# Reading a nanobody interface with a DUF1858 protein, swap by swap

Our target was a bacterial DUF1858 domain-containing protein, possibly a single domain of a larger chain. The site we'll look at combined a stretch of helical surface with neighboring loops.

Here is the target sequence: MDKTTVSGGQQILPEMTVLDVVSRYKATQVVFKHYDRQAGECICCQALFETLETVAEKYGLNLEKLMADLEAAAG

And here is the starting binder, a nanobody: DVQLVESGGGLVQPGGSLRLSCAASGFDDSIALMGWFRQAPGKEREFIGAIVLFMGSTYYAVSEKGRFTISRDNSKNTLYLQMNSLRPEDTAVYYCAAQVGSGQSPDPEYWDYWGQGTLVTVSS

The two are predicted to dock like this:
Amino acid sequence: MDKTTVSGGQQILPEMTVLDVVSRYKATQVVFKHYDRQAGECICCQALFETLETVAEKYGLNLEKLMADLEAAAG
Amino acid sequence: DVQLVESGGGLVQPGGSLRLSCAASGFDDSIALMGWFRQAPGKEREFIGAIVLFMGSTYYAVSEKGRFTISRDNSKNTLYLQMNSLRPEDTAVYYCAAQVGSGQSPDPEYWDYWGQGTLVTVSS
């Protein structure tokens, strides 16, 4: 993958698991903690091995907004 | 080198409690998870639960009904499994394991390091 085609704003992919994201970009854990209020439970505790796509569906979150927030935290 | 050494197994009566320990050494920053598995005679290894090392969150297999608790002593680099209300069907070899990098699944094949196991026998 050429860095000019994908690298600029797409480090977080919907098929990555919660564990993948927080392990690669430790600052993203605060984003998940923010979304815990909407989810009603601890996402990192209850959905650790689920993809971001599944998490958004399970908890009724906006996937695009979630990914944008995670991207911003990842830097 | 990464080493995981389980201890605390033994014979316990039904309804009893037991605390297993896993002493970890040789870890580097690539290790994301530690966890517990068990294998009963004639069965496949069964995932019990895990802890994410850098944040301390715990995850448990759905089949566990709150009888088992995972915790960690950060100062000693030791993982614990507290088992309560033990039943004969809990008889198994219990394994400590660690997973490198981004975790894919609780499936045993995704876990990179394993201890030798400690036998727990629940019998009257």

I'll number each chain sequentially, without an antibody scheme. The target's helices contributed L19, D20, V22, S23, K26, Q29, C44, C45 and Q46 to the site, and its loops added T17, A47, L48 and F49.

The nanobody met this surface with L33 in CDR1, with V52, F54, M55 and Y59 in CDR2, and with S102, G103 and P106 in CDR3. Each variant was built on the best design so far, the current lead, and compared with it. All structures and binding effects here were computed, and none was tested experimentally.

## L33V/S57A

Predicted affinity following L33V/S57A turned out higher. In CDR1, leucine had rested against the target's L19 and F49, and the shorter valine kept only L19. In CDR2, serine had grazed target C44 and C45, while alanine made no consistent contact. These thinner contacts didn't explain the gain, and I can't credit either swap alone. Both went into the current lead.

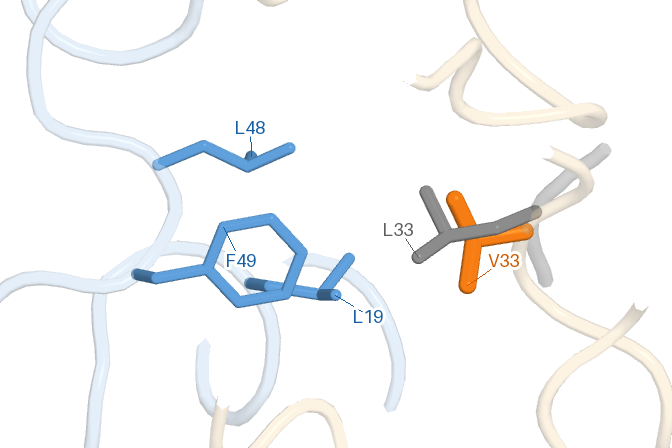
L33V is shown by target L19, L48 and F49, with the old side chain gray, the new one orange and target residues blue. Throughout, dashed lines are the polar contacts of just the one model drawn; the text goes by what most predictions agree on, which may be fewer bonds.

## Y59I/S102N

If I had to sum up the prediction for Y59I/S102N in a word, it'd be worse. The CDR2 tyrosine had lain across target Q46, L48 and F49. Isoleucine kept the last two but traded Q46 for C45, and the binder's V52 lost target L19. In CDR3, asparagine brushed target D20, much as serine had. Perhaps a branched side chain filled in poorly for a flat ring. Neither swap was kept.

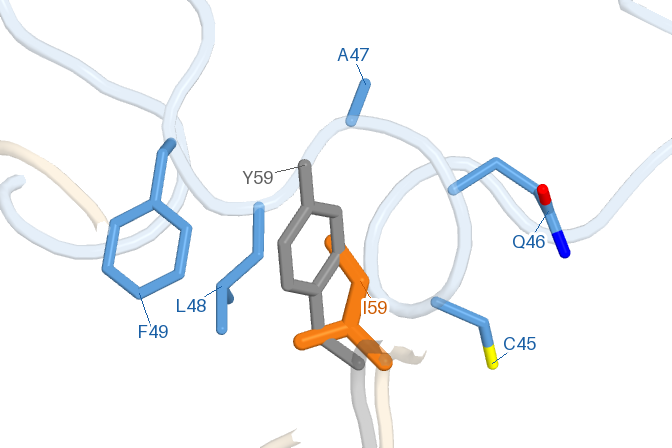
Y59I is shown with target C45, Q46, L48 and F49.

## F54R/S105T

The F54R/S105T variant was expected to bind far more weakly than the current lead, and was dropped. F54 in CDR2 had pressed against target V22 and K26, while S105 in CDR3 only skimmed target F49. The variant couldn't be placed reliably, so I have no new contacts to describe. A phenyl ring suits valine and the hydrocarbon stem of lysine, whereas arginine may have brought an unwelcome positive charge near K26.

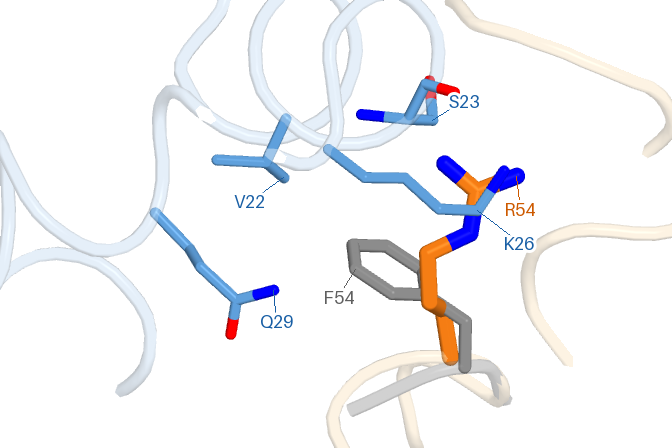
F54R is overlaid on the earlier pose, beside target V22, S23, K26 and Q29.

## S102I/G103Y

In our computational screen, S102I/G103Y was predicted to weaken binding. In CDR3, position 102 exchanged a faint contact with target D20 for one with R24. G103 had made a backbone hydrogen bond to target T17, but tyrosine merely grazed D20. Meanwhile, the binder's Q104 gained packing against target L19 and a backbone hydrogen bond to D20. Glycine permits backbone shapes that other residues resist, so its loss may have rearranged the loop. The current lead stood.

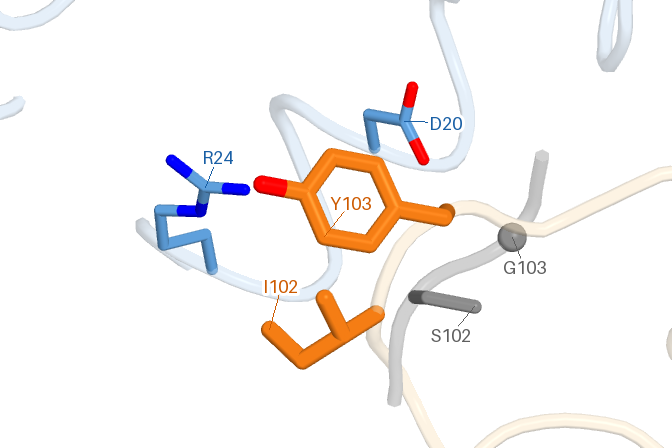
S102I/G103Y is shown near target D20 and R24, with the old binder overlaid on the new pose.

## V100A/S102I

The V100A/S102I pair enhanced modeled affinity for the target. Neither valine nor alanine at CDR3 position 100 held a lasting contact, and isoleucine at 102 gave up serine's light touch on target D20. So the contacts offered no explanation. Notice, though, that S102I had now appeared in both a loss and a gain, which shows how much a partner swap can matter. The current lead now carried V33, A57, A100 and I102.

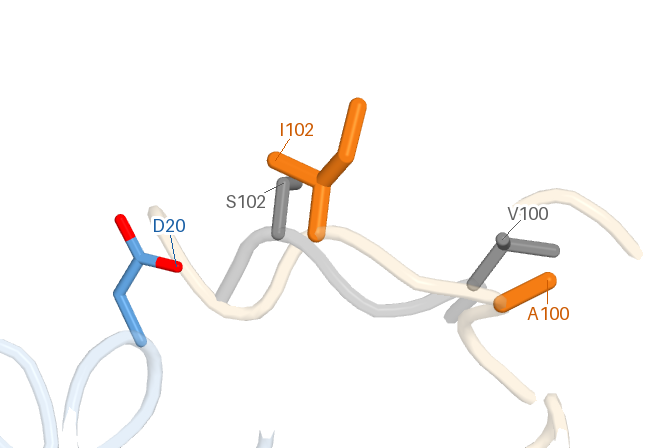
V100A/S102I is shown with target D20.

## V33L/A100V

Swapping in V33L/A100V left the nanobody a weaker predicted binder. V33 had only a glancing contact with target L19, whereas leucine settled against both L19 and F49. Position 100 stayed out of steady contact. Elsewhere, the binder's F54 picked up target S23, and its G103 lost the backbone hydrogen bond to target T17. More packing, then, didn't guarantee a better prediction, and the pair was set aside.

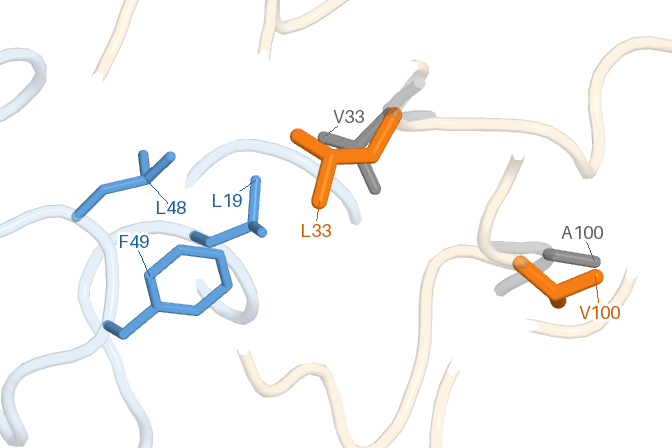
V33L/A100V is shown with target L19, L48 and F49.

## V33L/G56D

Computed affinity following V33L/G56D turned out lower. Leucine again extended valine's faint touch on target L19 into packing against L19 and F49. Again the binder's F54 gained target S23, and its G103 let go of target T17. Position 56 in CDR2 made no stable contact as glycine or aspartate. The repeated pattern suggested that leucine drove those shifts, although the partner swaps could have caused both losses. The current lead was unchanged.

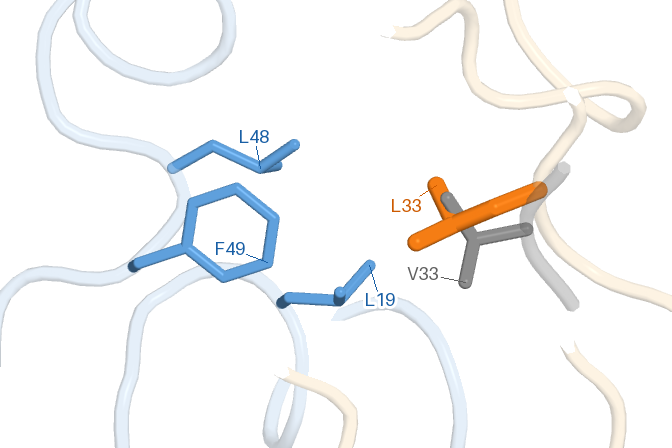
V33L is shown beside target L19, L48 and F49.

## Y59F/S105K

In a word, the prediction for Y59F/S105K was worse. Phenylalanine kept tyrosine's contacts with target Q46, L48 and F49, and lysine skimmed F49 as serine had. The contacts changed elsewhere in CDR3: G103 lost its bond to target T17, while Q104 leaned onto target L19 and made a backbone hydrogen bond to D20. The missing hydroxyl, the added charge or the altered loop could each have contributed. Neither swap went forward.

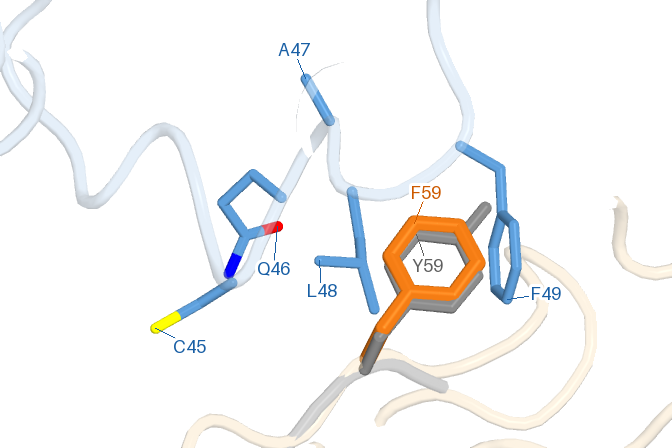
Y59F is shown with target C45, Q46, L48 and F49.

## V33L/I102N

Compared with the current lead, V33L/I102N was expected to bind more tightly. Leucine firmed up valine's slight contact with target L19, this time without engaging F49. Asparagine lightly touched target D20, where isoleucine had held no steady contact. A polar amide may have suited that acidic neighborhood, though no variant isolated it.

The binder's G103 lost its hydrogen bond to target T17 here too, so that bond wasn't required for a gain. The current lead now carried L33, A57, A100 and N102.

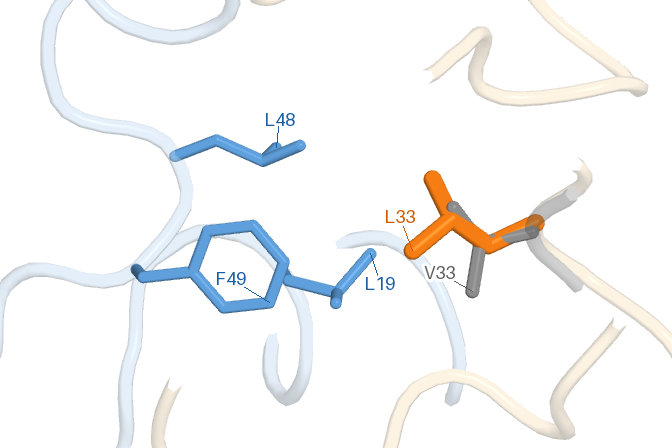
V33L is shown against target L19, L48 and F49.

## L33D/T58F

Our screen predicted that L33D/T58F would weaken binding sharply. L33 had rested on target L19, and T58 in CDR2 had just reached target C45. After the swaps, no dependable binding arrangement emerged. Burying a carboxylate against leucine means stripping away its water with little in return, so I suspect the aspartate, although the added bulk at 58 may also have hurt. Both were discarded.

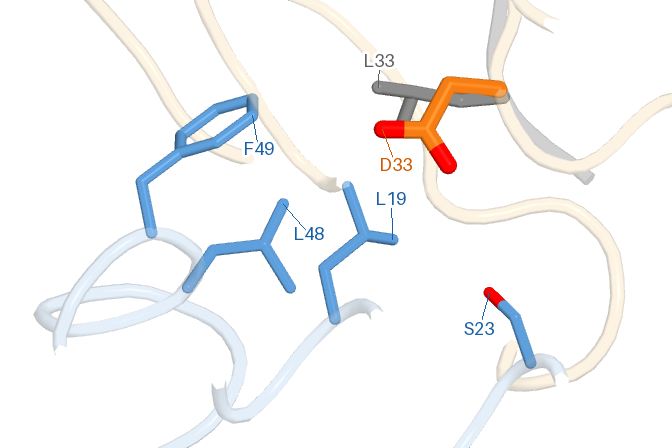
L33D is overlaid on the earlier pose, near target L19, S23, L48 and F49.

## M55F/N102G

The M55F/N102G pair greatly reduced predicted affinity and wasn't kept. The CDR2 methionine had fitted against target Q29 and C44, and phenylalanine retained both while adding V22. Glycine at 102 kept asparagine's faint contact with target D20 and also brushed S23. Nothing there accounted for so large a drop. Possibly the rigid ring fitted less comfortably than flexible methionine, or glycine loosened CDR3.

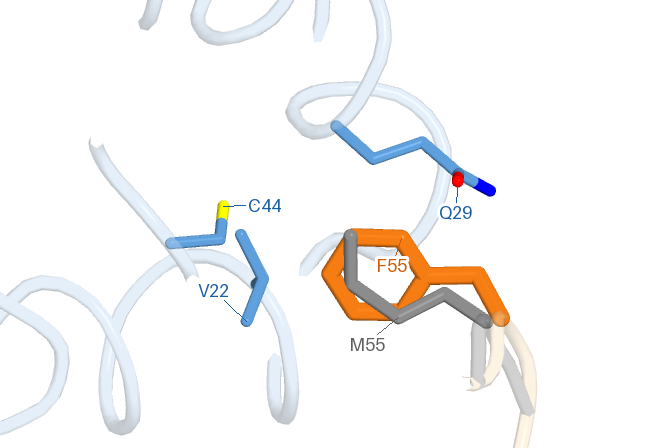
M55F is shown with target V22, Q29 and C44.

## Y59F/Q99W

Swapping in Y59F/Q99W left a far weaker binder in the prediction. Phenylalanine once more preserved the contacts with target Q46, L48 and F49. In CDR3, tryptophan lay against target L19, which glutamine had only grazed, so lost contacts weren't the explanation. Both variants carrying Y59F had fared poorly, hinting that the hydroxyl mattered, but tryptophan might also have crowded the loop. The current lead held.

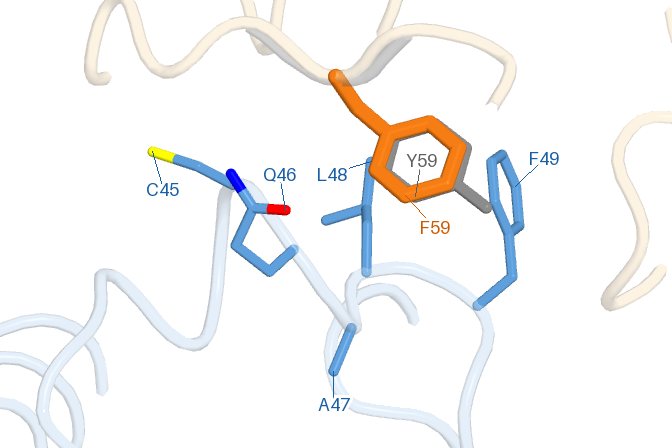
Y59F is shown beside target Q46, A47, L48 and F49.

## F54L/P106I

Modeled affinity following F54L/P106I turned out much lower. In the current lead, F54 spanned target V22, K26 and Q29, and P106 in CDR3 sat against target F49. The variant had no trustworthy placement and was dropped. Both replacements were hydrophobic, so oily character alone apparently wasn't enough. The ring's breadth, proline's constraint on the backbone, or both may have been needed.

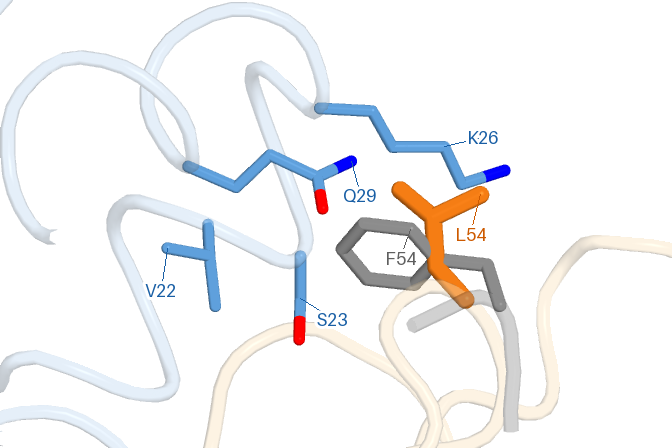
F54L is overlaid on the earlier pose, with target V22, S23, K26 and Q29.

## F54T/M55V

To sum up the prediction for F54T/M55V, I need two words: far worse. Together, these CDR2 neighbors had covered target V22, K26, Q29 and C44. With threonine and valine, the binder's position became uncertain. Both are short and branch close to the backbone, so they probably couldn't reach across the same helical surface. Neither was retained.

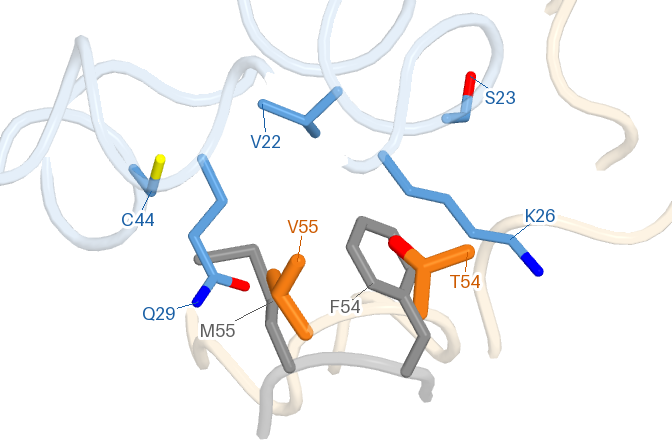
F54T/M55V is overlaid on the earlier pose, by target V22, K26, Q29 and C44.

## L33N/V52P

The L33N/V52P variant was expected to bind much more weakly than the current lead. L33 had met target L19, and V52 in CDR2 had met target L48, but the new complex was too uncertain to read. Asparagine likely made a poor partner for a hydrophobic patch, echoing aspartate at that position, and proline may have distorted CDR2. This pair was also dropped.

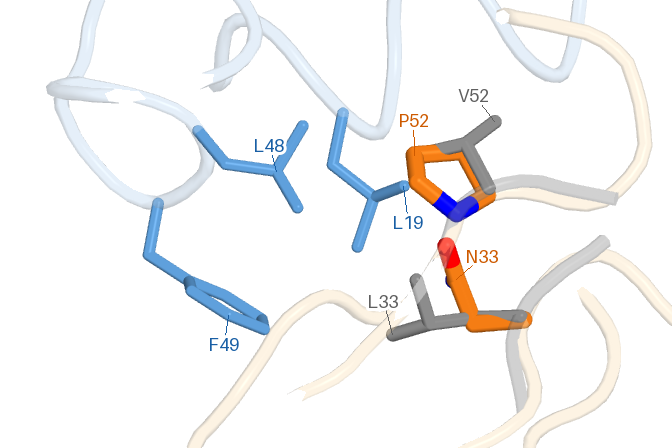
L33N/V52P is overlaid on the earlier pose, near target L19, L48 and F49.

## F54Y/G101R

In our screen, F54Y/G101R was predicted to weaken binding severely. Tyrosine kept target K26 but lost V22 and Q29. In CDR3, G101 had skirted target L19, D20 and S23, whereas arginine found no lasting partner. The binder's A32 gained target S23, and its G103 regained the backbone hydrogen bond to target T17, without rescuing the variant. There may have been too little room for the hydroxyl or the arginine, and neither swap was kept.

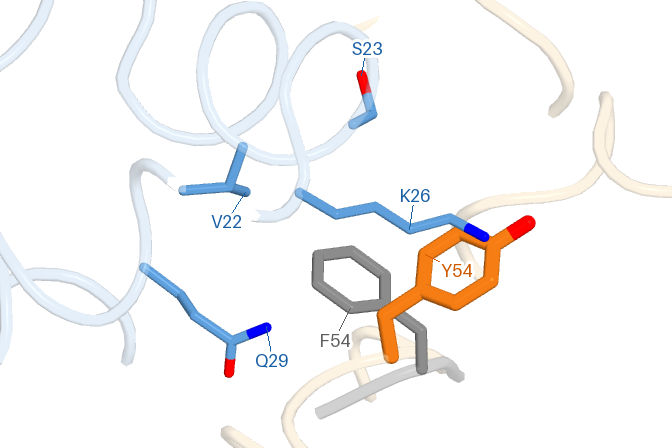
F54Y is shown with target V22, S23, K26 and Q29.

## What this target wanted from a binder

The best design overall came from the V33L/I102N variant, and was predicted to bind far better than the start, with a confidently modeled interface. Because position 33 had returned to leucine, its net changes were S57A/V100A/S102N.

Here is its sequence: DVQLVESGGGLVQPGGSLRLSCAASGFDDSIALMGWFRQAPGKEREFIGAIVLFMGATYYAVSEKGRFTISRDNSKNTLYLQMNSLRPEDTAVYYCAAQAGNGQSPDPEYWDYWGQGTLVTVSS

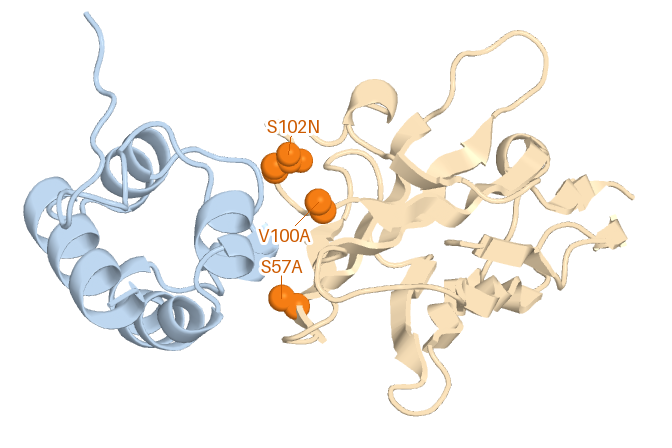
The final complex is shown with the target pale blue, the binder pale orange and side chains differing from the start as orange spheres.

So what should you take away? The predictions favored a largely hydrophobic binder face centered on CDR2. That meant phenylalanine at 54 against target V22, K26 and Q29, flexible methionine at 55 against Q29 and C44, and tyrosine at 59 across Q46, L48 and F49. Around those, the binder's V52 met target L48, its small A57 now rested on target C44, and its P106 met target F49. Position 33 did best with an aliphatic side chain facing target L19, with leucine or valine prevailing depending on the accompanying swaps. Binder positions 100 and 102 ended as alanine and asparagine but made little direct contact.

The predictions disfavored variants that put polar residues at binder position 33, replaced F54, M55 or Y59 even conservatively, moved proline into 52 or out of 106, or added bulk at 99, 101 or 103. Since the swaps came in pairs, each of these preferences remained an inference. Taken together, they favored preserving the shape of that hydrophobic face over simply adding contacts.